The target was a DUF3553 domain-containing protein from Pseudomonadota, and the sequence used may be just one domain of it. Its site lay mainly across a set of strands and their neighbouring loops. The binder was an antibody Fv.

Target: MAVTSRKIAPGAKPKVTRPKKVAAAPAEVEYVSPFSVGTRVTHASFGDGEIAEITKNQLAIRFDNAGSKVILDSFVTRQRS

Starting design: VH: QVQLVQSGAEVKKPGSSVKVSCKASGGNFRRLALSWVRQAPGQGLEWMGWIVPLRDSTNYAQKFQGRVIITADESSNTAYMELNSLKSEDTAVYYCAKESSNVDDDGSFDINNYLLIWGQGTMVTVSS VL: DIVLTQTPLSLPVSLGDQASISCRSSQSLLHFYEDNPLHWYLQKPGQSPKLLIYKASNRASGVPDRFSGSGSGTDFTLKISRVEAEDLGVYFCSQSTLLRRLTFGAGTKLELK

The site took in the target's strand residues from Ala52 to Leu72, the loop residues His43, Phe46 and Phe75, and Ala25 in a helix. Numbering runs sequentially along each chain, not by an antibody scheme. All structures and outcomes here were predictions, with no affinity measurements behind them. Each candidate was built on the best design so far, the current lead, beginning with a design that could not be placed confidently on the target.

## Candidate 1: heavy 107, light 99

Alanine went in place of heavy Gly107 and glycine in place of light Leu99, both in the third CDR loops, where no contacts could be assigned. The substitutions reduced predicted affinity for the target. The binding mode stayed unresolved, so no contact explained the loss.

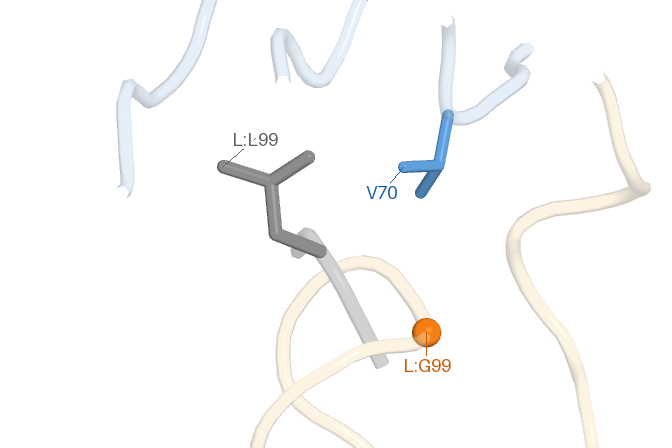
Glycine in place of light Leu99 near target Val70, with the old side chain gray, the new one orange and target residues blue, as in the other close-ups. These views use one predicted model apiece and draw its polar contacts as dashes; the text follows the consensus of the predictions, so the two can differ.

## Candidate 2: heavy 106 and 108

Serine in place of heavy Asp106 and isoleucine in place of heavy Ser108 changed two unplaced CDR-H3 residues. The pair was flagged as probably looser than the current lead. The loop had lost a charge and gained a branched hydrocarbon, but the model was too uncertain to say which mattered.

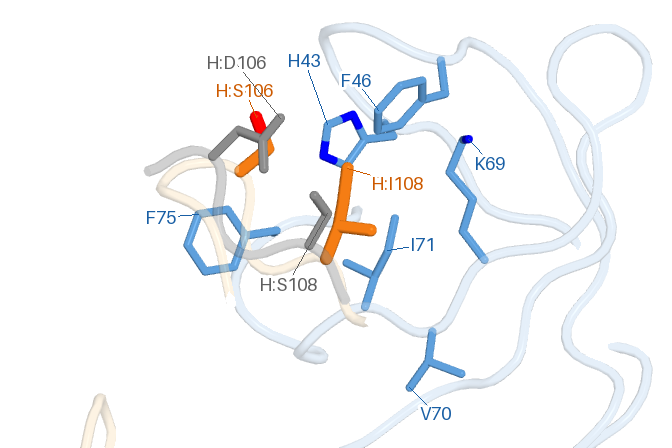
Serine at heavy 106 and isoleucine at heavy 108, with target His43, Phe46, Ile71 and Phe75.

## Candidate 3: heavy 58, light 99

Aspartate went in place of heavy Thr58 in CDR-H2 and glutamine in place of light Leu99, neither having known partners. On introducing them, we saw looser predicted binding. Both swaps increased polarity, and no dependable interface emerged to interpret them against.

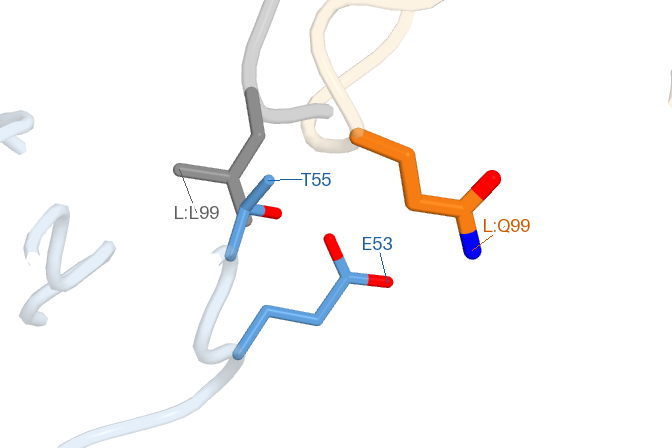
Glutamine in place of light Leu99, with target Glu53 and Thr55.

## Candidate 4: light 99 and 101

Valine in place of light Leu99 and glutamine in place of light Arg101 altered two CDR-L3 residues with no assignable contacts. Together they amounted to a predicted downgrade. The Fv remained unplaced, and the shorter side chain could not be separated from the lost positive charge.

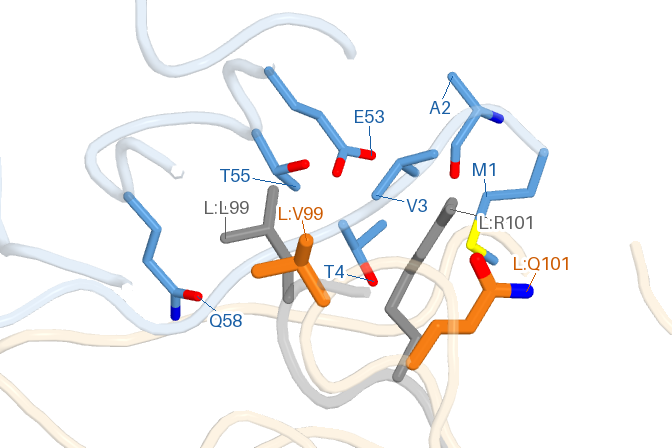
Valine at light 99 and glutamine at light 101, with target Glu53, Thr55 and Gln58.

## Candidate 5: three loops

Proline went in place of heavy Val103 in CDR-H3, and histidine in place of both light Phe32 in CDR-L1 and light Arg101. None had a defined partner. With these swaps, computed affinity fell. Proline restricts a backbone and histidine is a poor stand-in for arginine's charge, but no reliable structure tested either idea.

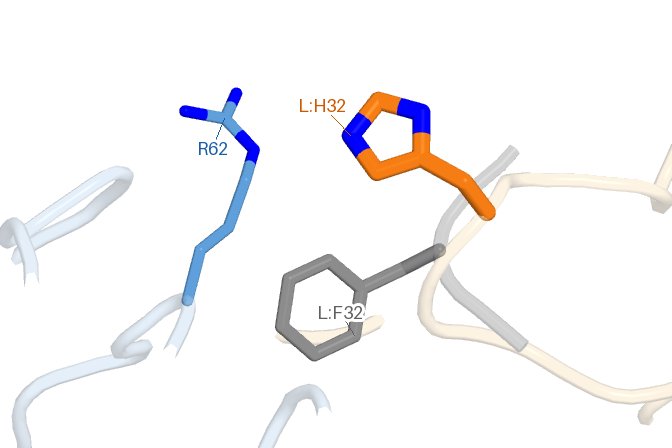
Histidine in place of light Phe32, with target Arg62.

## Candidate 6: heavy 107 to 109

Three consecutive unplaced residues changed: asparagine in place of heavy Gly107, arginine in place of heavy Ser108 and methionine in place of heavy Phe109. Following this, the target was predicted to be bound worse than by the current lead. The docking was again too uncertain to offer a reason.

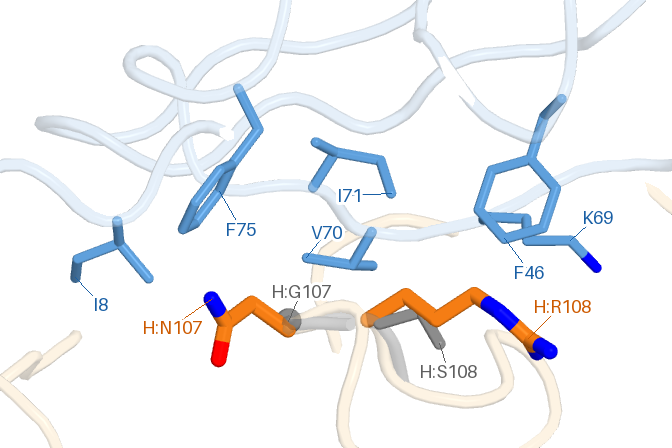
Asparagine at heavy 107 and arginine at heavy 108, with target Phe46, Lys69, Val70 and Ile71.

## Candidate 7: heavy 108, light 98

Leucine went in place of heavy Ser108 and arginine in place of light Leu98, both without known contacts. The substitutions were neutral with respect to predicted affinity. As neither design had a settled pose, this was weak evidence of tolerance.

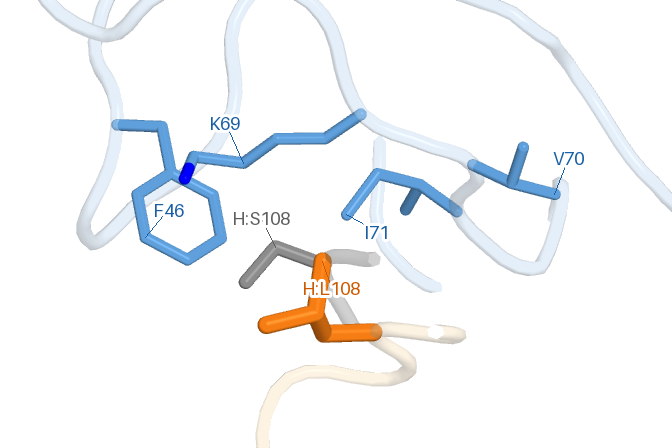
Leucine in place of heavy Ser108, with target Phe46, Lys69, Val70 and Ile71.

## Candidate 8: heavy 55, 107 and 108

Lysine in place of heavy Arg55 in CDR-H2 came with alanine in place of heavy Gly107 and threonine in place of heavy Ser108, all unplaced. The set was flagged as probably looser than the current lead. No contacts could be read, although every candidate that replaced heavy Gly107 had so far lost ground, hinting that the loop used its flexibility.

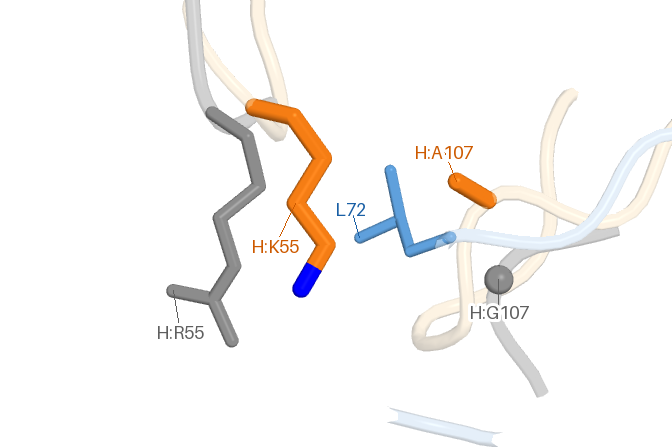
Lysine at heavy 55 and alanine at heavy 107, with target Leu72.

## Candidate 9: heavy 55 and 57

Phenylalanine went in place of heavy Arg55 and asparagine in place of heavy Ser57, two CDR-H2 residues with no assigned partners. With these introduced, we saw steady predicted binding. Trading a charge for an aromatic ring left the orientation unresolved.

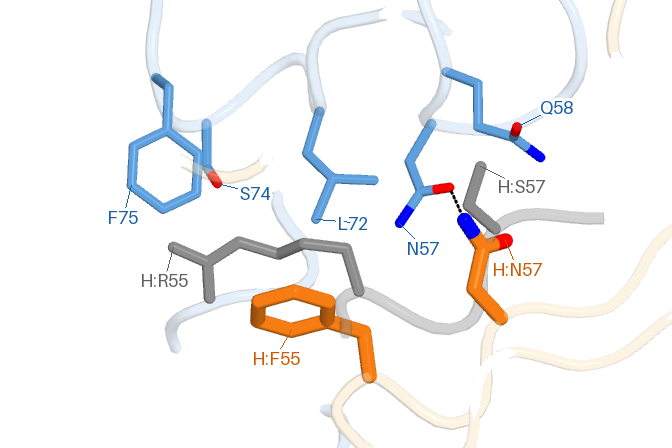
Phenylalanine at heavy 55 and asparagine at heavy 57, with target Asn57, Gln58, Leu72 and Phe75.

## Candidate 10: heavy 111, light 31 and 100

Alanine went in place of heavy Ile111 in CDR-H3, glutamate in place of light His31 in CDR-L1, and glycine in place of light Arg100 in CDR-L3. None had a defined contact. The trio was a predicted upgrade and became the current lead.

The Fv now had a credible pose. Heavy Ala111 packed against target Val70, light Glu31 grazed target Arg62, and light Gly100 made no lasting contact. Trimming two large side chains may have let the loops approach, and a more negative binder may have suited the target's basic residues. No swap could take sole credit.

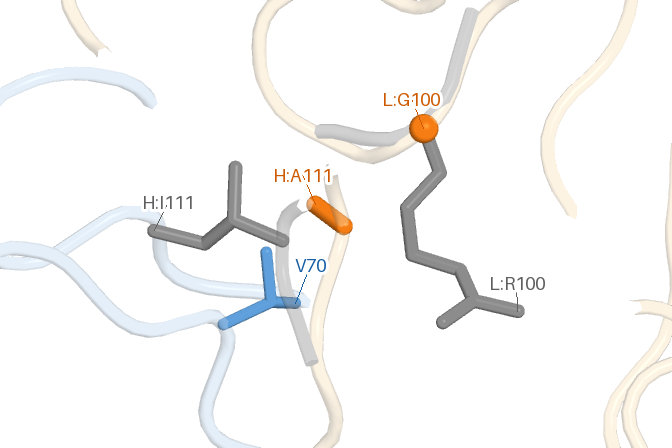
Alanine at heavy 111 and glycine at light 100, with target Val70.

## Candidate 11: light 32

Tyrosine went in place of light Phe32, which lay against target Ala60, Arg62 and Ser68 and made a backbone hydrogen bond to the serine. With this swap, computed affinity stayed where it was, and the lead was kept. The hydrogen bond survived, but the pose shifted, the ring's packing disappeared, and light Leu98 left target Glu53. That packing was apparently dispensable.

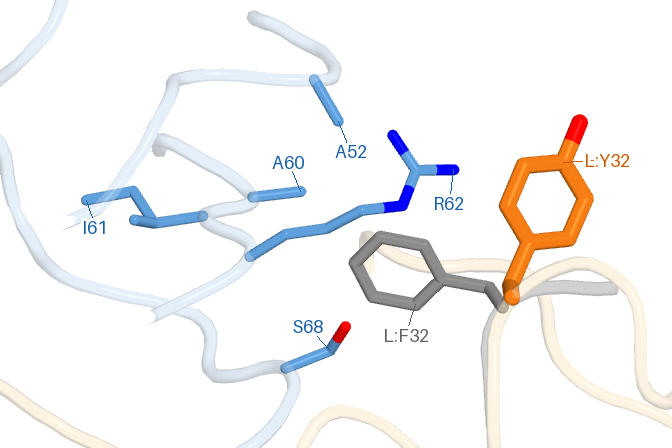
Tyrosine in place of light Phe32, with target Ala60, Arg62 and Ser68.

## Candidate 12: heavy 57

Threonine went in place of heavy Ser57, which hydrogen-bonded to target Asn57 and Gln58. Following the swap, the target was predicted to be bound better, and this became the current lead.

Heavy Thr57 kept the bond to target Asn57 and packed against target Gln58 and Leu72. The pose shifted, and heavy Arg55 lost a backbone hydrogen bond to that asparagine. Threonine retains the hydroxyl and adds a methyl, which probably suited this boundary between polar and greasy surface.

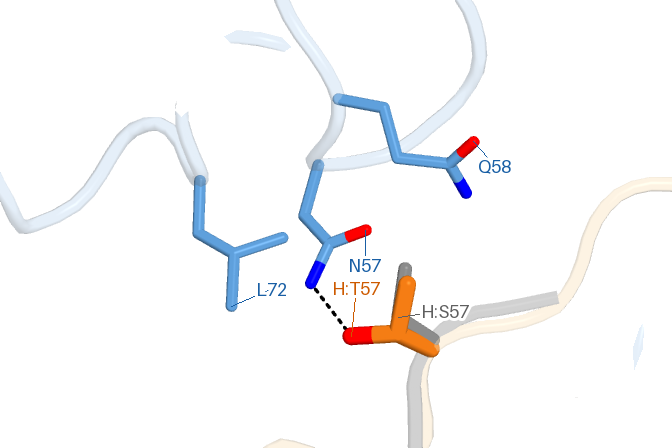
Threonine in place of heavy Ser57, with target Asn57, Gln58 and Leu72, the old binder overlaid on the new pose.

## Candidate 13: heavy 54 and 108, light 99

Tyrosine went in place of heavy Leu54 in CDR-H2, glutamine in place of heavy Ser108, and aspartate in place of light Leu99. The first two old residues touched target Leu72 and Phe46 respectively, while light Leu99 covered target Glu53, Ile54, Thr55, Gln58, Ala60 and Val70. The substitutions greatly reduced predicted affinity.

The Fv could no longer be placed. Aspartate was the likeliest culprit, putting a negative charge into a packed patch beside target Glu53, though the larger heavy-chain residues could have contributed.

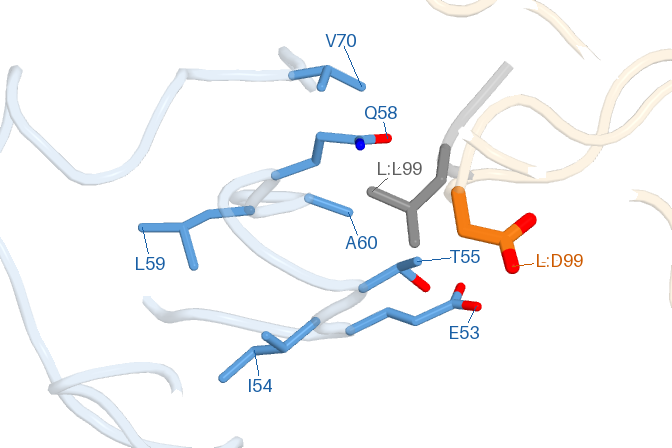
Aspartate in place of light Leu99, overlaid on the earlier pose, with target Glu53, Ile54, Thr55, Gln58, Ala60 and Val70.

## Candidate 14: heavy 59 and 107

Histidine went in place of heavy Asn59 in CDR-H2, which hydrogen-bonded to target Gln58, and tyrosine in place of heavy Gly107, which paired backbone to backbone with target Leu72. These were flagged as probably looser than the current lead.

The Fv adopted a different pose. Heavy His59 packed on and hydrogen-bonded to target Thr55, while heavy Tyr107 bonded to target Gln58 and leaned on Leu72. The backbone pairing was gone, perhaps because it needed glycine's small size and freedom.

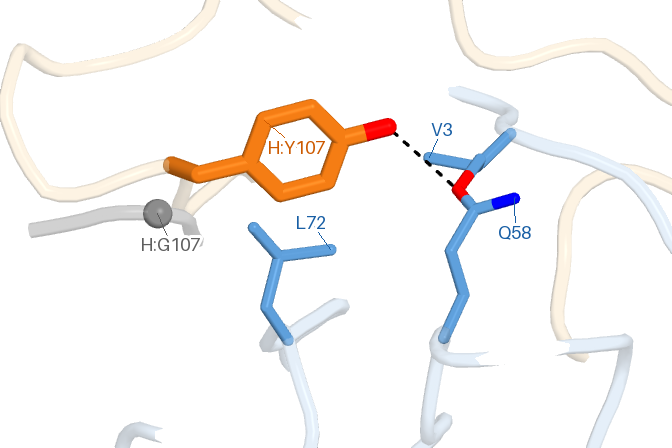
Tyrosine in place of heavy Gly107, with target Gln58 and Leu72.

## Candidate 15: heavy 33, light 96

Leucine went in place of heavy Ala33 in CDR-H1 and threonine in place of light Ser96 in CDR-L3. Neither old residue touched the target consistently. On introducing them, we saw much tighter predicted binding, and this became the current lead.

The new residues made no steady contact either, but the pose shifted. Heavy Asp106 gained a hydrogen bond to target His43 and packing on Phe75, and heavy Ser108 met target Ile71. Heavy Arg55 lost its bond to target Ser74, and heavy Thr57 let go of target Asn57 and Gln58. The added bulk plausibly braced the loops from behind, though the two swaps were never separated.

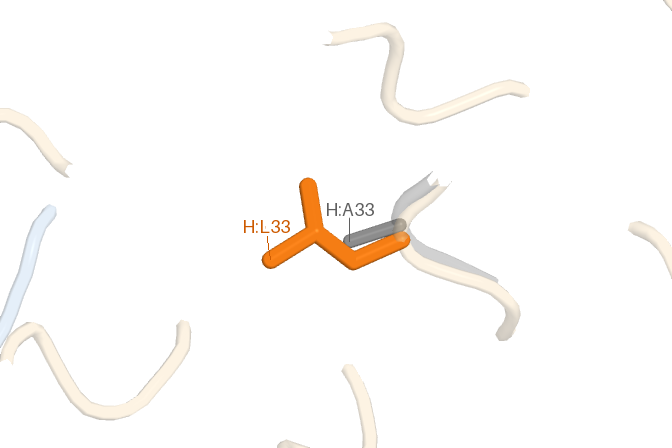
Leucine in place of heavy Ala33, with no target residue close enough to draw.

## Candidate 16: heavy 50 and 57, light 32

Histidine went in place of heavy Trp50 in CDR-H2, phenylalanine in place of heavy Thr57, and glutamate in place of light Phe32. The old residues had, respectively, packed on target Gln58, packed on target Leu72 and made a backbone hydrogen bond to target Arg62. The combination was a predicted downgrade.

Heavy Phe57 spread over target Gln58, Val70 and Leu72, light Glu32 formed a salt bridge with target Arg62, and heavy Asp104 reached target Phe46. But heavy His50 lost touch and the pose shifted, parting heavy Arg55 from target Phe75, heavy Ala111 from target Lys69, and light Glu31 from target Arg62. The attractive new contacts apparently did not repay those losses.

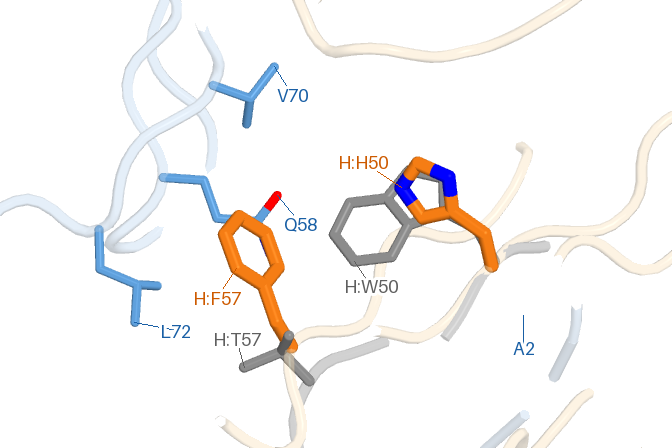
Phenylalanine at heavy 57 and histidine at heavy 50, with target Gln58, Val70 and Leu72.

## Candidate 17: heavy 32

Phenylalanine went in place of heavy Leu32, a CDR-H1 residue with no lasting target contact. With it, computed affinity stayed about where it was, and the lead was kept. The ring also stayed off the interface, and light Glu31 lost its backbone hydrogen bond to target Arg62 at no evident cost.

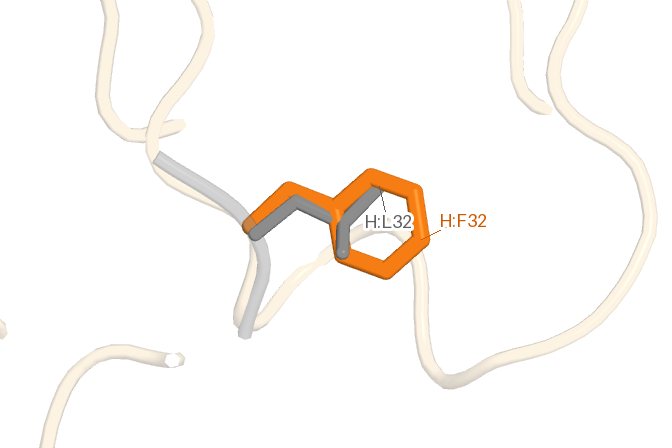
Phenylalanine in place of heavy Leu32, with no target residue near enough to show.

## Candidate 18: heavy 32, light 35 and 102

Phenylalanine in place of heavy Leu32 was joined by glutamate in place of light Asp35 in CDR-L1 and glutamine in place of light Leu102 in CDR-L3. None had engaged the target steadily. Following these swaps, the target was predicted to be bound about as well as by the current lead, which was kept. The replacements made no steady contacts either, probably explaining the indifference.

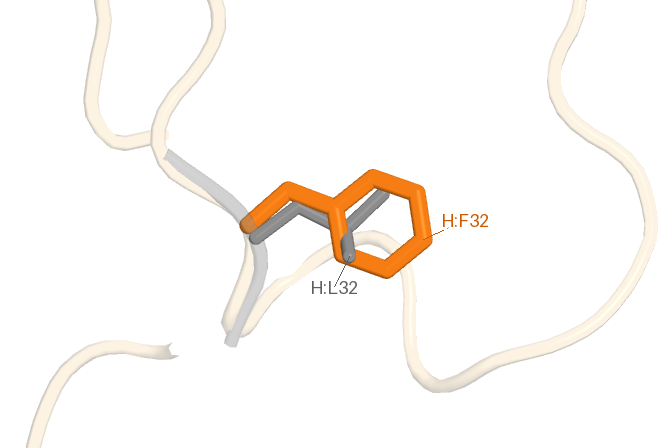
The heavy Leu32 to phenylalanine swap, with no target residue within drawing range.

## What this target wanted

The best design was candidate 15, with a confidently modelled interface and far better predicted binding than the start. It carried heavy Leu33, Thr57 and Ala111, and light Glu31, Thr96 and Gly100.

Final design: VH: QVQLVQSGAEVKKPGSSVKVSCKASGGNFRRLLLSWVRQAPGQGLEWMGWIVPLRDTTNYAQKFQGRVIITADESSNTAYMELNSLKSEDTAVYYCAKESSNVDDDGSFDANNYLLIWGQGTMVTVSS VL: DIVLTQTPLSLPVSLGDQASISCRSSQSLLEFYEDNPLHWYLQKPGQSPKLLIYKASNRASGVPDRFSGSGSGTDFTLKISRVEAEDLGVYFCSQTTLLGRLTFGAGTKLELK

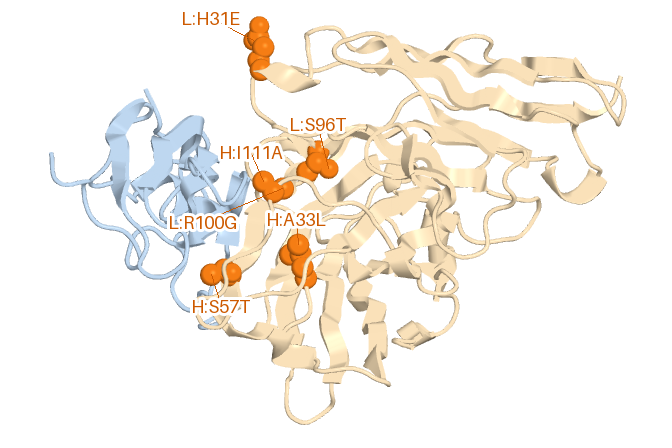
The whole final complex, with the target pale blue, the binder pale orange and side chains that differ from the start as orange spheres.

The predictions favored a CDR-H3 lying along a target strand, with heavy Phe109 and Ala111 pairing backbone to backbone with target Val70 and Ser68. A small side chain at heavy 111 appeared to suit that approach. Acidic residues flanked it, heavy Asp110 forming a salt bridge with target Lys69 and heavy Asp106 bonding to target His43.

On the light chain, they favored hydrophobic Leu99 over the target's Glu53 to Ala60 stretch, with Leu98 alongside and a positive Arg101 meeting target Glu53. Light 31 and 32 held target Arg62 through backbone hydrogen bonds. In CDR-H2, heavy Trp50, Thr58 and Asn59 surrounded target Gln58 with aromatic packing and hydrogen bonds, while compact heavy Thr57 and the long heavy Arg55 covered target Leu72. Modest extra bulk at heavy 33 and light 96, off the interface, was strongly favored as a pair.

The predictions argued against replacing light Leu99, especially with an acid, against removing the charge at light 101, and against a side chain at heavy 107, although each was tested only alongside other swaps. They also warned against judging a swap by its new contacts alone, since local gains could come with a shift that undid contacts elsewhere.